# Shaping a minibinder against a YCII-related domain

The surface this binder covers has two parts: the exposed face of a helix, and a neighboring stretch of strand and loop. It belongs to the target, a YCII-related domain-containing protein from Sphingobacteriales bacterium UPWRP_1. Every structure here is a computed model, so each effect on binding is a prediction, not a measurement.

Target sequence: MLTTNPKINFTHEGTAMAVTPDYINAQIAKMKTYTLLLLKSGPNRGNYTNDELNNLQAGHLKHIFEMKLSGKLSIVGPLLSNGNLRGIGIFNASEEEVTQLMAEDPSVKAGLLTVETHPWLGLPGDALPE

Starting binder, 85 residues: MSEALRRAAENVVYNAIGLVYEDMPNGPEAYEILRRAPEELIEAVAEVYEELIARASGEQRELLRAMAELAERILRVQARRARRQ

Folding the sequences together gives this model.
Amino acid sequence: MLTTNPKINFTHEGTAMAVTPDYINAQIAKMKTYTLLLLKSGPNRGNYTNDELNNLQAGHLKHIFEMKLSGKLSIVGPLLSNGNLRGIGIFNASEEEVTQLMAEDPSVKAGLLTVETHPWLGLPGDALPE
Amino acid sequence: MSEALRRAAENVVYNAIGLVYEDMPNGPEAYEILRRAPEELIEAVAEVYEELIARASGEQRELLRAMAELAERILRVQARRARRQ
């Protein structure tokens, strides 16, 4: 009877690798603690004029990209599904630092978004595929 | 455009940078328009952005152009999801 434990071969630049216990252990050993940011709908939606909302939105985007350029924030983006979770971010920073950084976000200050953080174990160097 | 369509488009532009959520002001109305008439909503959103762009200057104008292009892409994704529901 053949085993049904599949070995997954990863091709990397013409090299085929099997997913073995040693490979898995090496990946786990590289993992580092990051902070997962969850941005959720805030309580003050509907409290602002259109001009105020436009300025808050521009300030929010500026803040996000300043954190990316500083190297603190890596992967970031909005959810496109219906619900109260609006976006996520992965930070190379502690939960305390992320909370402090996000306290300066104009949309957070205005109560349009709220901040939730979680410690998150990730592999350094992971990126979204092209 | 109708008052309801204009209201939905302004909601998209001002409350969610090209996103429609049922839990935002007038959200259920905007979400229904997204489901039933997504191309009309996309065009209305573009018109609201053009009005903002016309009265903006400098770097704000360029940001608004980028936001308008992004909003169209996002709305097309949301429209496909909304019709599957």

Every swap is in the binder, and each variant is built on and compared with the best design so far.

## Y21E + Q60F + V77L

Problem: How does Y21E + Q60F + V77L look for predicted binding?

Solution: Very poor; predicted binding deteriorates sharply. Originally, loop residue Y21 hydrogen-bonds to the backbone of target L79 and packs against target R86. In helix 4, Q60 grazes target N54 and V77 rests on target L80. The variant has no reliable modelled placement, so its contacts are unknown and no single swap can be blamed.

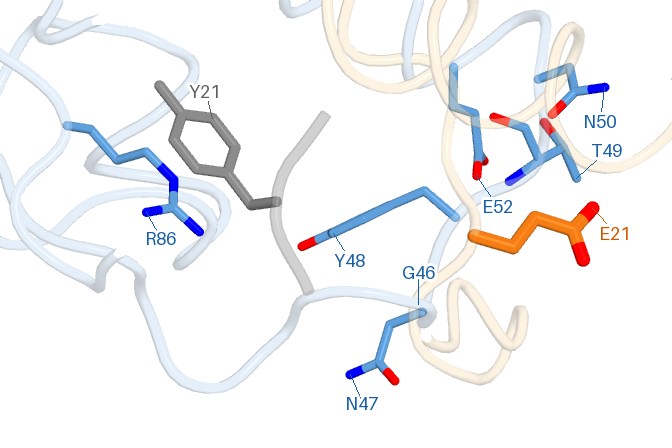
Y21E, overlaid on the earlier pose near target Y48, N50 and R86, with the old side chain gray, the new one orange and target residues blue. In every panel, a dashed line is a polar contact in that particular model; the description keeps to bonds found in a majority of the models.

## L64T + Q78M

Problem: Could you check whether L64T + Q78M gives the target a stronger predicted partner?

Solution: Yes, a stronger partner is predicted, and both swaps carry forward. In helix 4, L64 only brushes target N54, whereas T64 hydrogen-bonds to it, a natural pairing of hydroxyl and amide. Q78 gives up its hydrogen bond to the backbone of target L80, which M78 touches lightly. Binder E59 also gains a salt bridge with target K62. The threonine may drive the gain, but neither swap is tested alone.

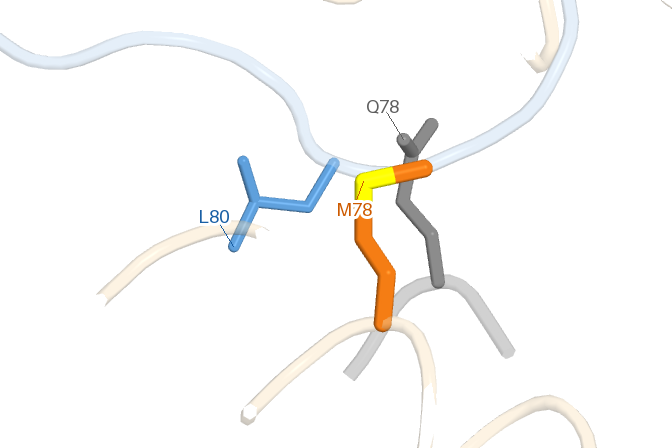
Q78M beside target L80.

## M67L

Problem: Pick the word for the M67L variant's predicted binding: stronger or weaker?

Solution: Stronger, in the model, so L67 stays. In helix 4, M67 packs against target Q57 and A58. Leucine keeps both and adds target L61. Its branched, less flexible side chain probably fits this nonpolar patch more snugly.

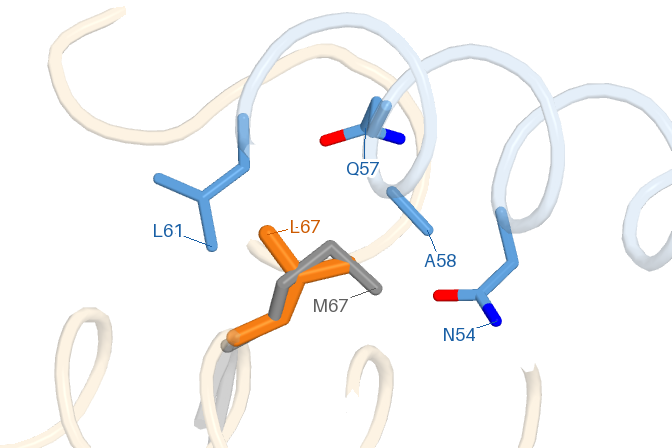
M67L among target N54, Q57, A58 and L61.

## G18L + E22L + Y49L

Problem: What is the binding outlook for G18L + E22L + Y49L?

Solution: Very poor; expected binding falls steeply. Beforehand, loop residue G18 skims target R86, E22 hydrogen-bonds to target N82, and Y49 in helix 3 skims target N54. With the leucines, the binder cannot be placed with confidence. Losing glycine's flexibility or glutamate's polar tip could matter, but the effects are inseparable.

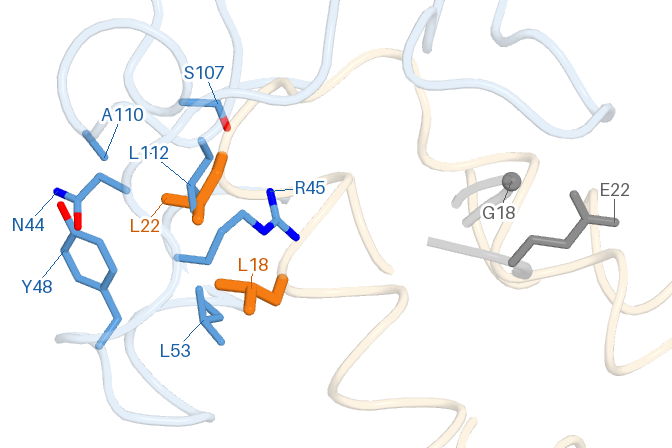
E22L and G18L, overlaid on the earlier pose near target R45, Y48 and L53.

## I17Q + L19V + L52I

Problem: Does I17Q + L19V + L52I offer the target a stronger predicted partner?

Solution: Yes, the prediction is stronger, and all three swaps are kept. Loop residues I17 and L19 have no steady contact at this stage, but Q17 packs against target Q57 and V19 against target L80. In helix 3, I52 rests on target N54 as L52 does. Binder D23 gains hydrogen bonds involving the backbone at target N82 and G83, and M78 settles onto target L80. Together, the swaps seem to seat the loop better.

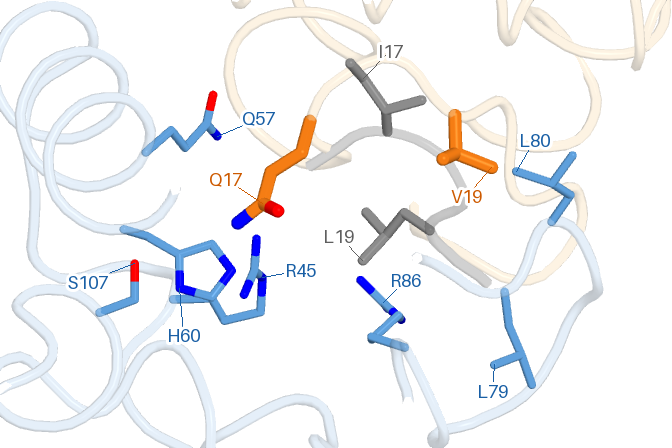
I17Q and L19V near target Q57, H60, L79 and L80.

## Y14V

Problem: Is the Y14V variant predicted to bind more strongly or more weakly?

Solution: Much more weakly, by prediction. Y14 in helix 1 packs against target N50 and L53, and its backbone hydrogen-bonds to target Q57. Valine keeps these partners, so the local contacts do not explain the drop, though it probably covers less surface than the ring. Farther off, binder D23 trades its hold on target N82 for a salt bridge with target R86.

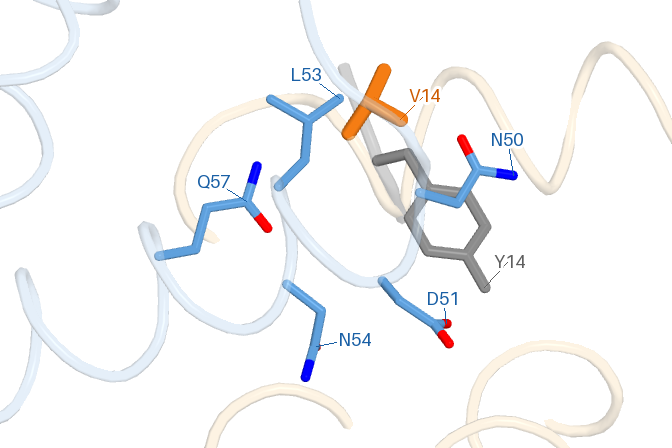
Y14V beside target N50, L53, N54 and Q57.

## Y49I + R55Q

Problem: How does Y49I + R55Q look for modelled binding?

Solution: Very poor; modelled binding deteriorates greatly. In helix 3, Y49 grazes target N54 and R55 forms a salt bridge with target D51. Neither replacement makes a steady contact. The binder shifts, and its V19 leaves target L80. Neutral glutamine cannot replace the charge pair, a plausible cause, although Y49I may contribute.

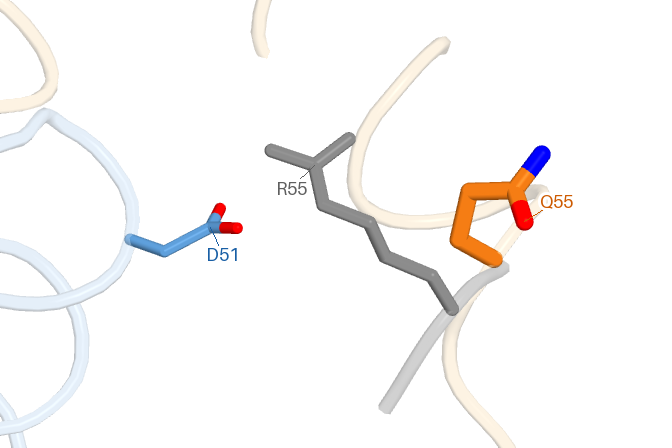
R55Q beside target D51.

## R55Y + L63Q + M78W

Problem: Would R55Y + L63Q + M78W give the target a stronger predicted partner?

Solution: No, a far weaker one is predicted. The swaps replace R55, which pairs with target D51, and two helix 4 residues: L63, on target A58 and K62, and M78, on target L80. No trustworthy pose emerges. Lost charge, lost nonpolar packing and tryptophan's bulk are all possible causes.

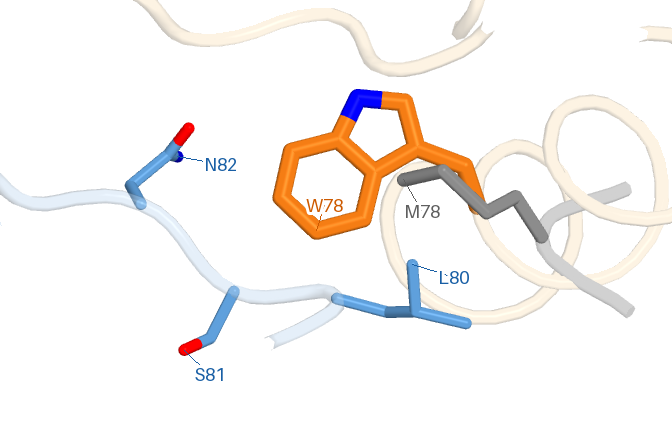
M78W near target L80, S81 and N82.

## V13L + Y14R + Q60E

Problem: Stronger or weaker: which describes predicted binding for V13L + Y14R + Q60E?

Solution: Far weaker, in the model. The backbone hydrogen bonds from V13 and Y14 in helix 1 to target Q57 disappear. L13 packs against target N50 instead, while R14 stays on target L53 and bonds to the backbone of target R45 and Y48. Q60 hydrogen-bonds to target N55, which E60 merely brushes. The binder shifts and its Q17 and V19 lose their packing, which the new contacts apparently cannot offset.

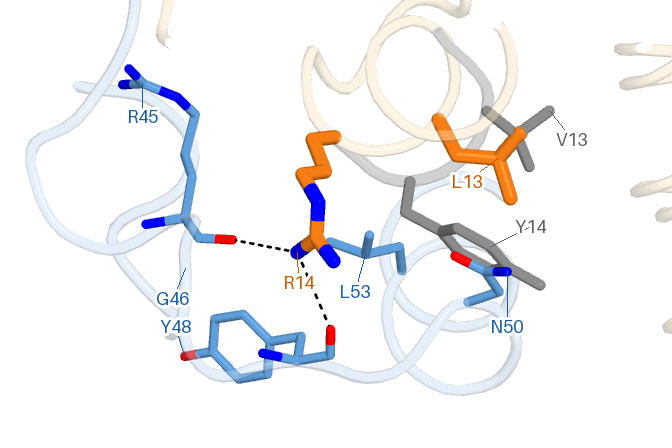
Y14R and V13L near target R45, Y48, N50 and L53, with the old binder overlaid on the new pose.

## E22P + Q60E

Problem: How does predicted binding fare with E22P + Q60E?

Solution: Poorly; it is expected to deteriorate. The backbone of loop residue E22 hydrogen-bonds to target N82, while proline, which lacks a backbone NH, only packs there. E60 loses glutamine's contact with target N55, perhaps because a carboxylate cannot donate a hydrogen bond. Either loss could account for the decline.

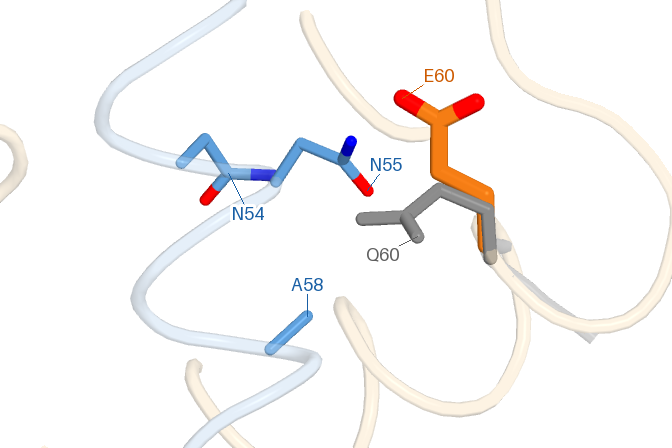
Q60E near target N54, N55 and A58.

## V77L

Problem: Could you check whether V77L alone makes a stronger predicted partner for the target?

Solution: No, it is predicted to make a weaker one. Valine and leucine both pack against target L80 from helix 4, but binder D23 now loses its contacts with target N82. The larger side chain may nudge the neighboring loop out of place.

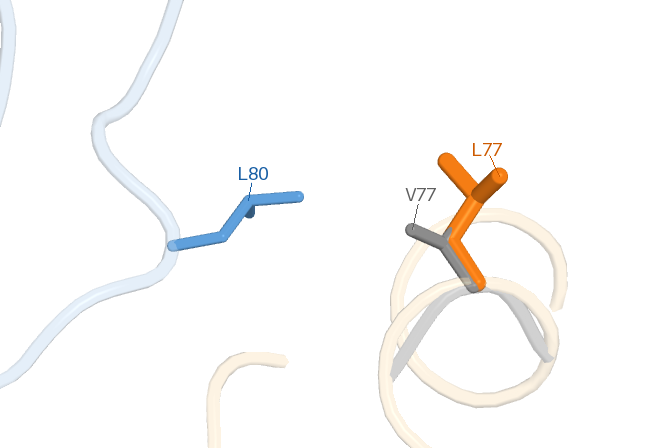
V77L beside target L80.

## Y14F + E22D + L63H

Problem: Pick the word for predicted binding with Y14F + E22D + L63H: stronger or weaker?

Solution: Weaker, by a wide predicted margin. F14 still packs against target N50 and L53 and adds target N54, but lacks Y14's backbone bond to target Q57. D22 loses the backbone bond to target N82, and the more polar H63 loses leucine's packing on target A58 and K62. With losses this widespread, the tyrosine hydroxyl cannot be singled out.

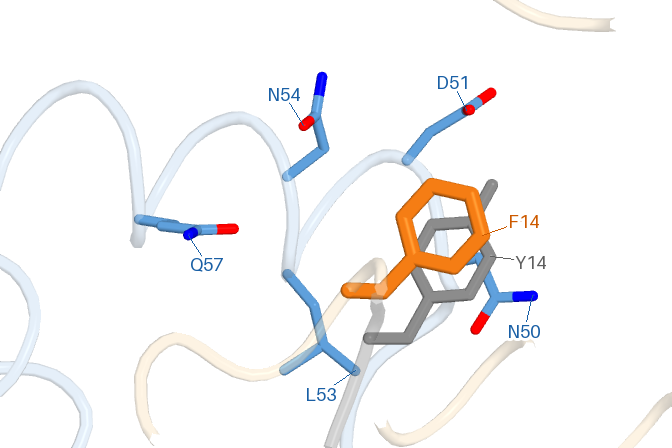
Y14F beside target N50, L53, N54 and Q57.

## V13K

Problem: How does V13K look for predicted binding?

Solution: Very poor; computed binding drops sharply. K13 keeps valine's backbone bond to target Q57 and adds side-chain hydrogen bonds to target N54 and Q57. Yet binder Y14, Q17 and V19 lose their packing on target N50, Q57 and L80, respectively. The long, charged side chain seems to win its bonds at the expense of the surrounding fit.

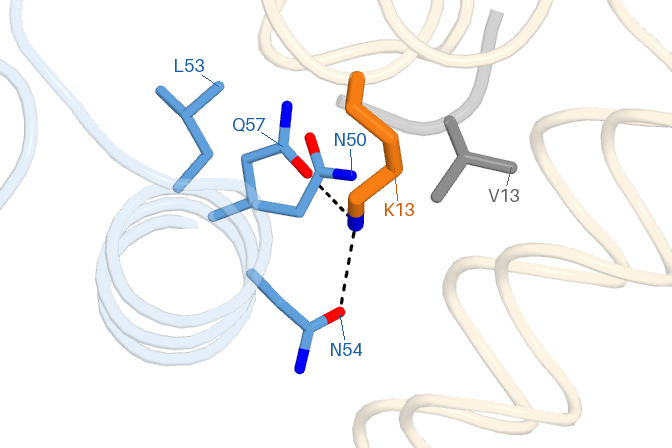
V13K near target N50, L53, N54 and Q57.

## V13I

Problem: Does V13I give the target a stronger predicted partner?

Solution: No, an equivalent one is predicted, so V13 stays. Isoleucine keeps the backbone bond to target Q57 and adds nothing. Like valine, it is nonpolar and branches close to the backbone, which probably preserves the local shape.

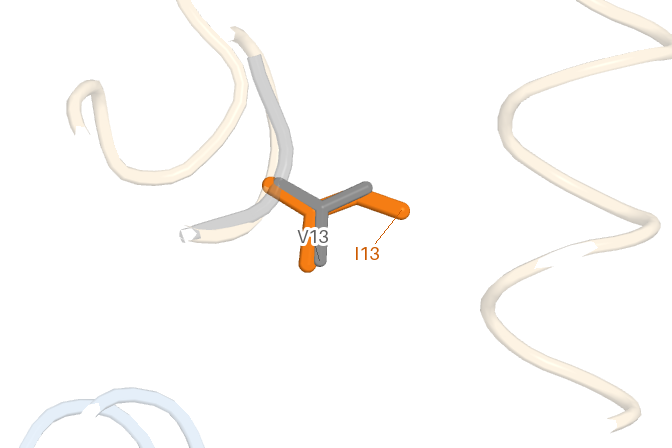
V13I, with no target residue close enough to be drawn.

## L67K + M78V

Problem: Is predicted binding stronger or weaker with L67K + M78V?

Solution: Much weaker, as modelled. K67 still packs against target Q57 and A58 and gains hydrogen bonds to target N54 and Q57, but loses leucine's contact with target L61. The shorter V78 scarcely reaches target L80, where methionine packs. Both swaps give up nonpolar contact, and either may be costly.

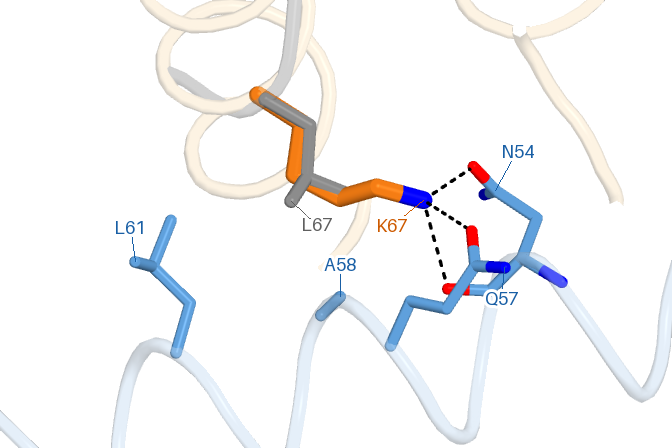
L67K among target N54, Q57, A58 and L61.

## Q17W + R55E + Q60E

Problem: What is the binding outlook for Q17W + R55E + Q60E?

Solution: Poor; predicted binding deteriorates. W17 extends the loop's packing from target Q57 to target H60 and L113. However, E55 loses arginine's salt bridge and shares the negative charge of target D51, and E60 loses the hydrogen bond to target N55. These losses could mask a useful tryptophan, but it is not tested alone.

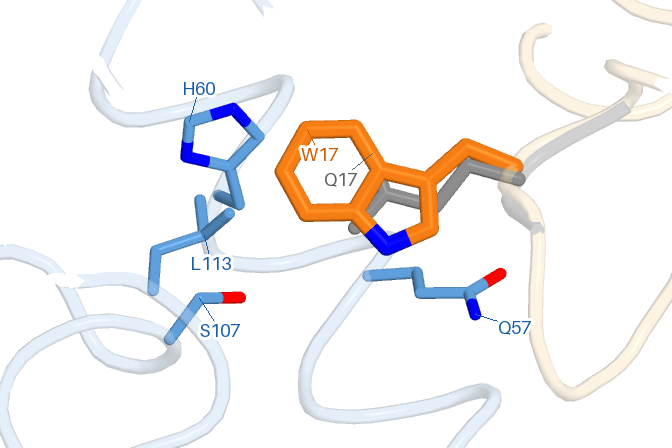
Q17W near target Q57, H60, S107 and L113.

## T64E

Problem: Would T64E give the target a stronger predicted partner?

Solution: No, a far weaker one is expected. Glutamate hydrogen-bonds to target N54 just as threonine does, so that contact does not explain the result. Elsewhere, binder Q60 stops packing against target N55, and binder D23 loses its backbone bond to target N82. The extra length or charge may disturb the fit.

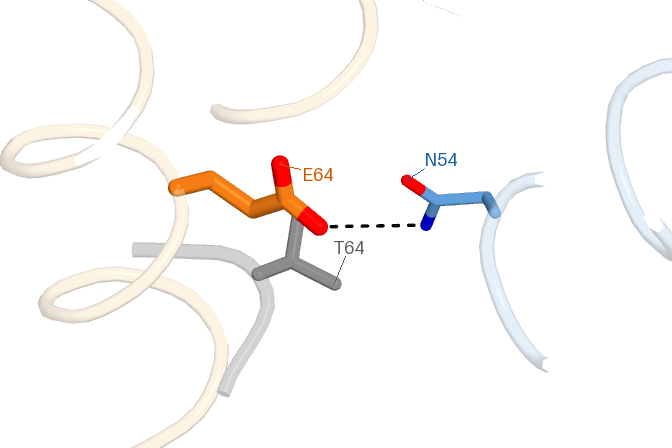
T64E beside target N54.

## The resulting design

The best design overall carries I17Q + L19V + L52I + L64T + M67L + Q78M. It is predicted to bind far better than the start, with a confidently modelled interface.

Final sequence: MSEALRRAAENVVYNAQGVVYEDMPNGPEAYEILRRAPEELIEAVAEVYEEIIARASGEQRELTRALAELAERILRVMARRARRQ

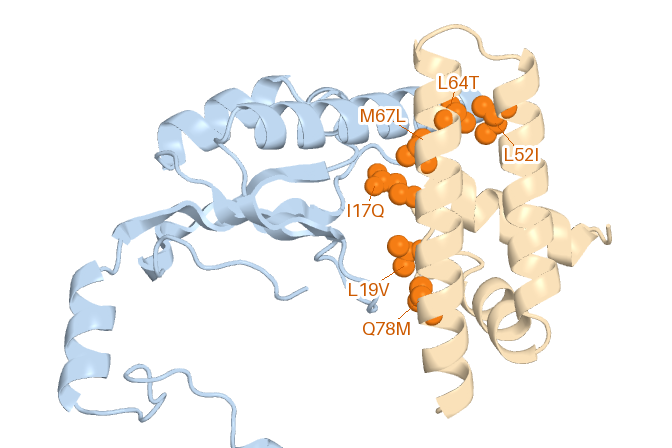
The whole final complex, with the target pale blue, the binder pale orange and side chains that differ from the start as orange spheres.

## What this target wants

Along the target helix, the predictions favor an aromatic Y14 on target N50 and L53, a nonpolar L67 reaching target L61, and a small, polar T64 at target N54. Binder position 13 accepts valine or isoleucine. Support comes from binder Q17 on target Q57, I52 on target N54, Q60 on target N55 and L63 on target A58, along with salt bridges from binder R55 to target D51 and binder E59 to target K62. The evidence for these supporting residues is less direct, since none is changed alone.

Around target L80, the predictions favor a nonpolar cluster of binder V19, I74, V77 and M78. Beside it, binder Y21, E22 and D23 hydrogen-bond to target L79, N82 and G83, largely through backbone atoms.

The models argue against valine at binder position 14, lysine at 13, glutamate at 64 and leucine at 77. Every variant that replaces binder R55 or Q60 also fares worse, though always alongside other swaps. An added hydrogen bond is not favored when it comes at the cost of the packing around it.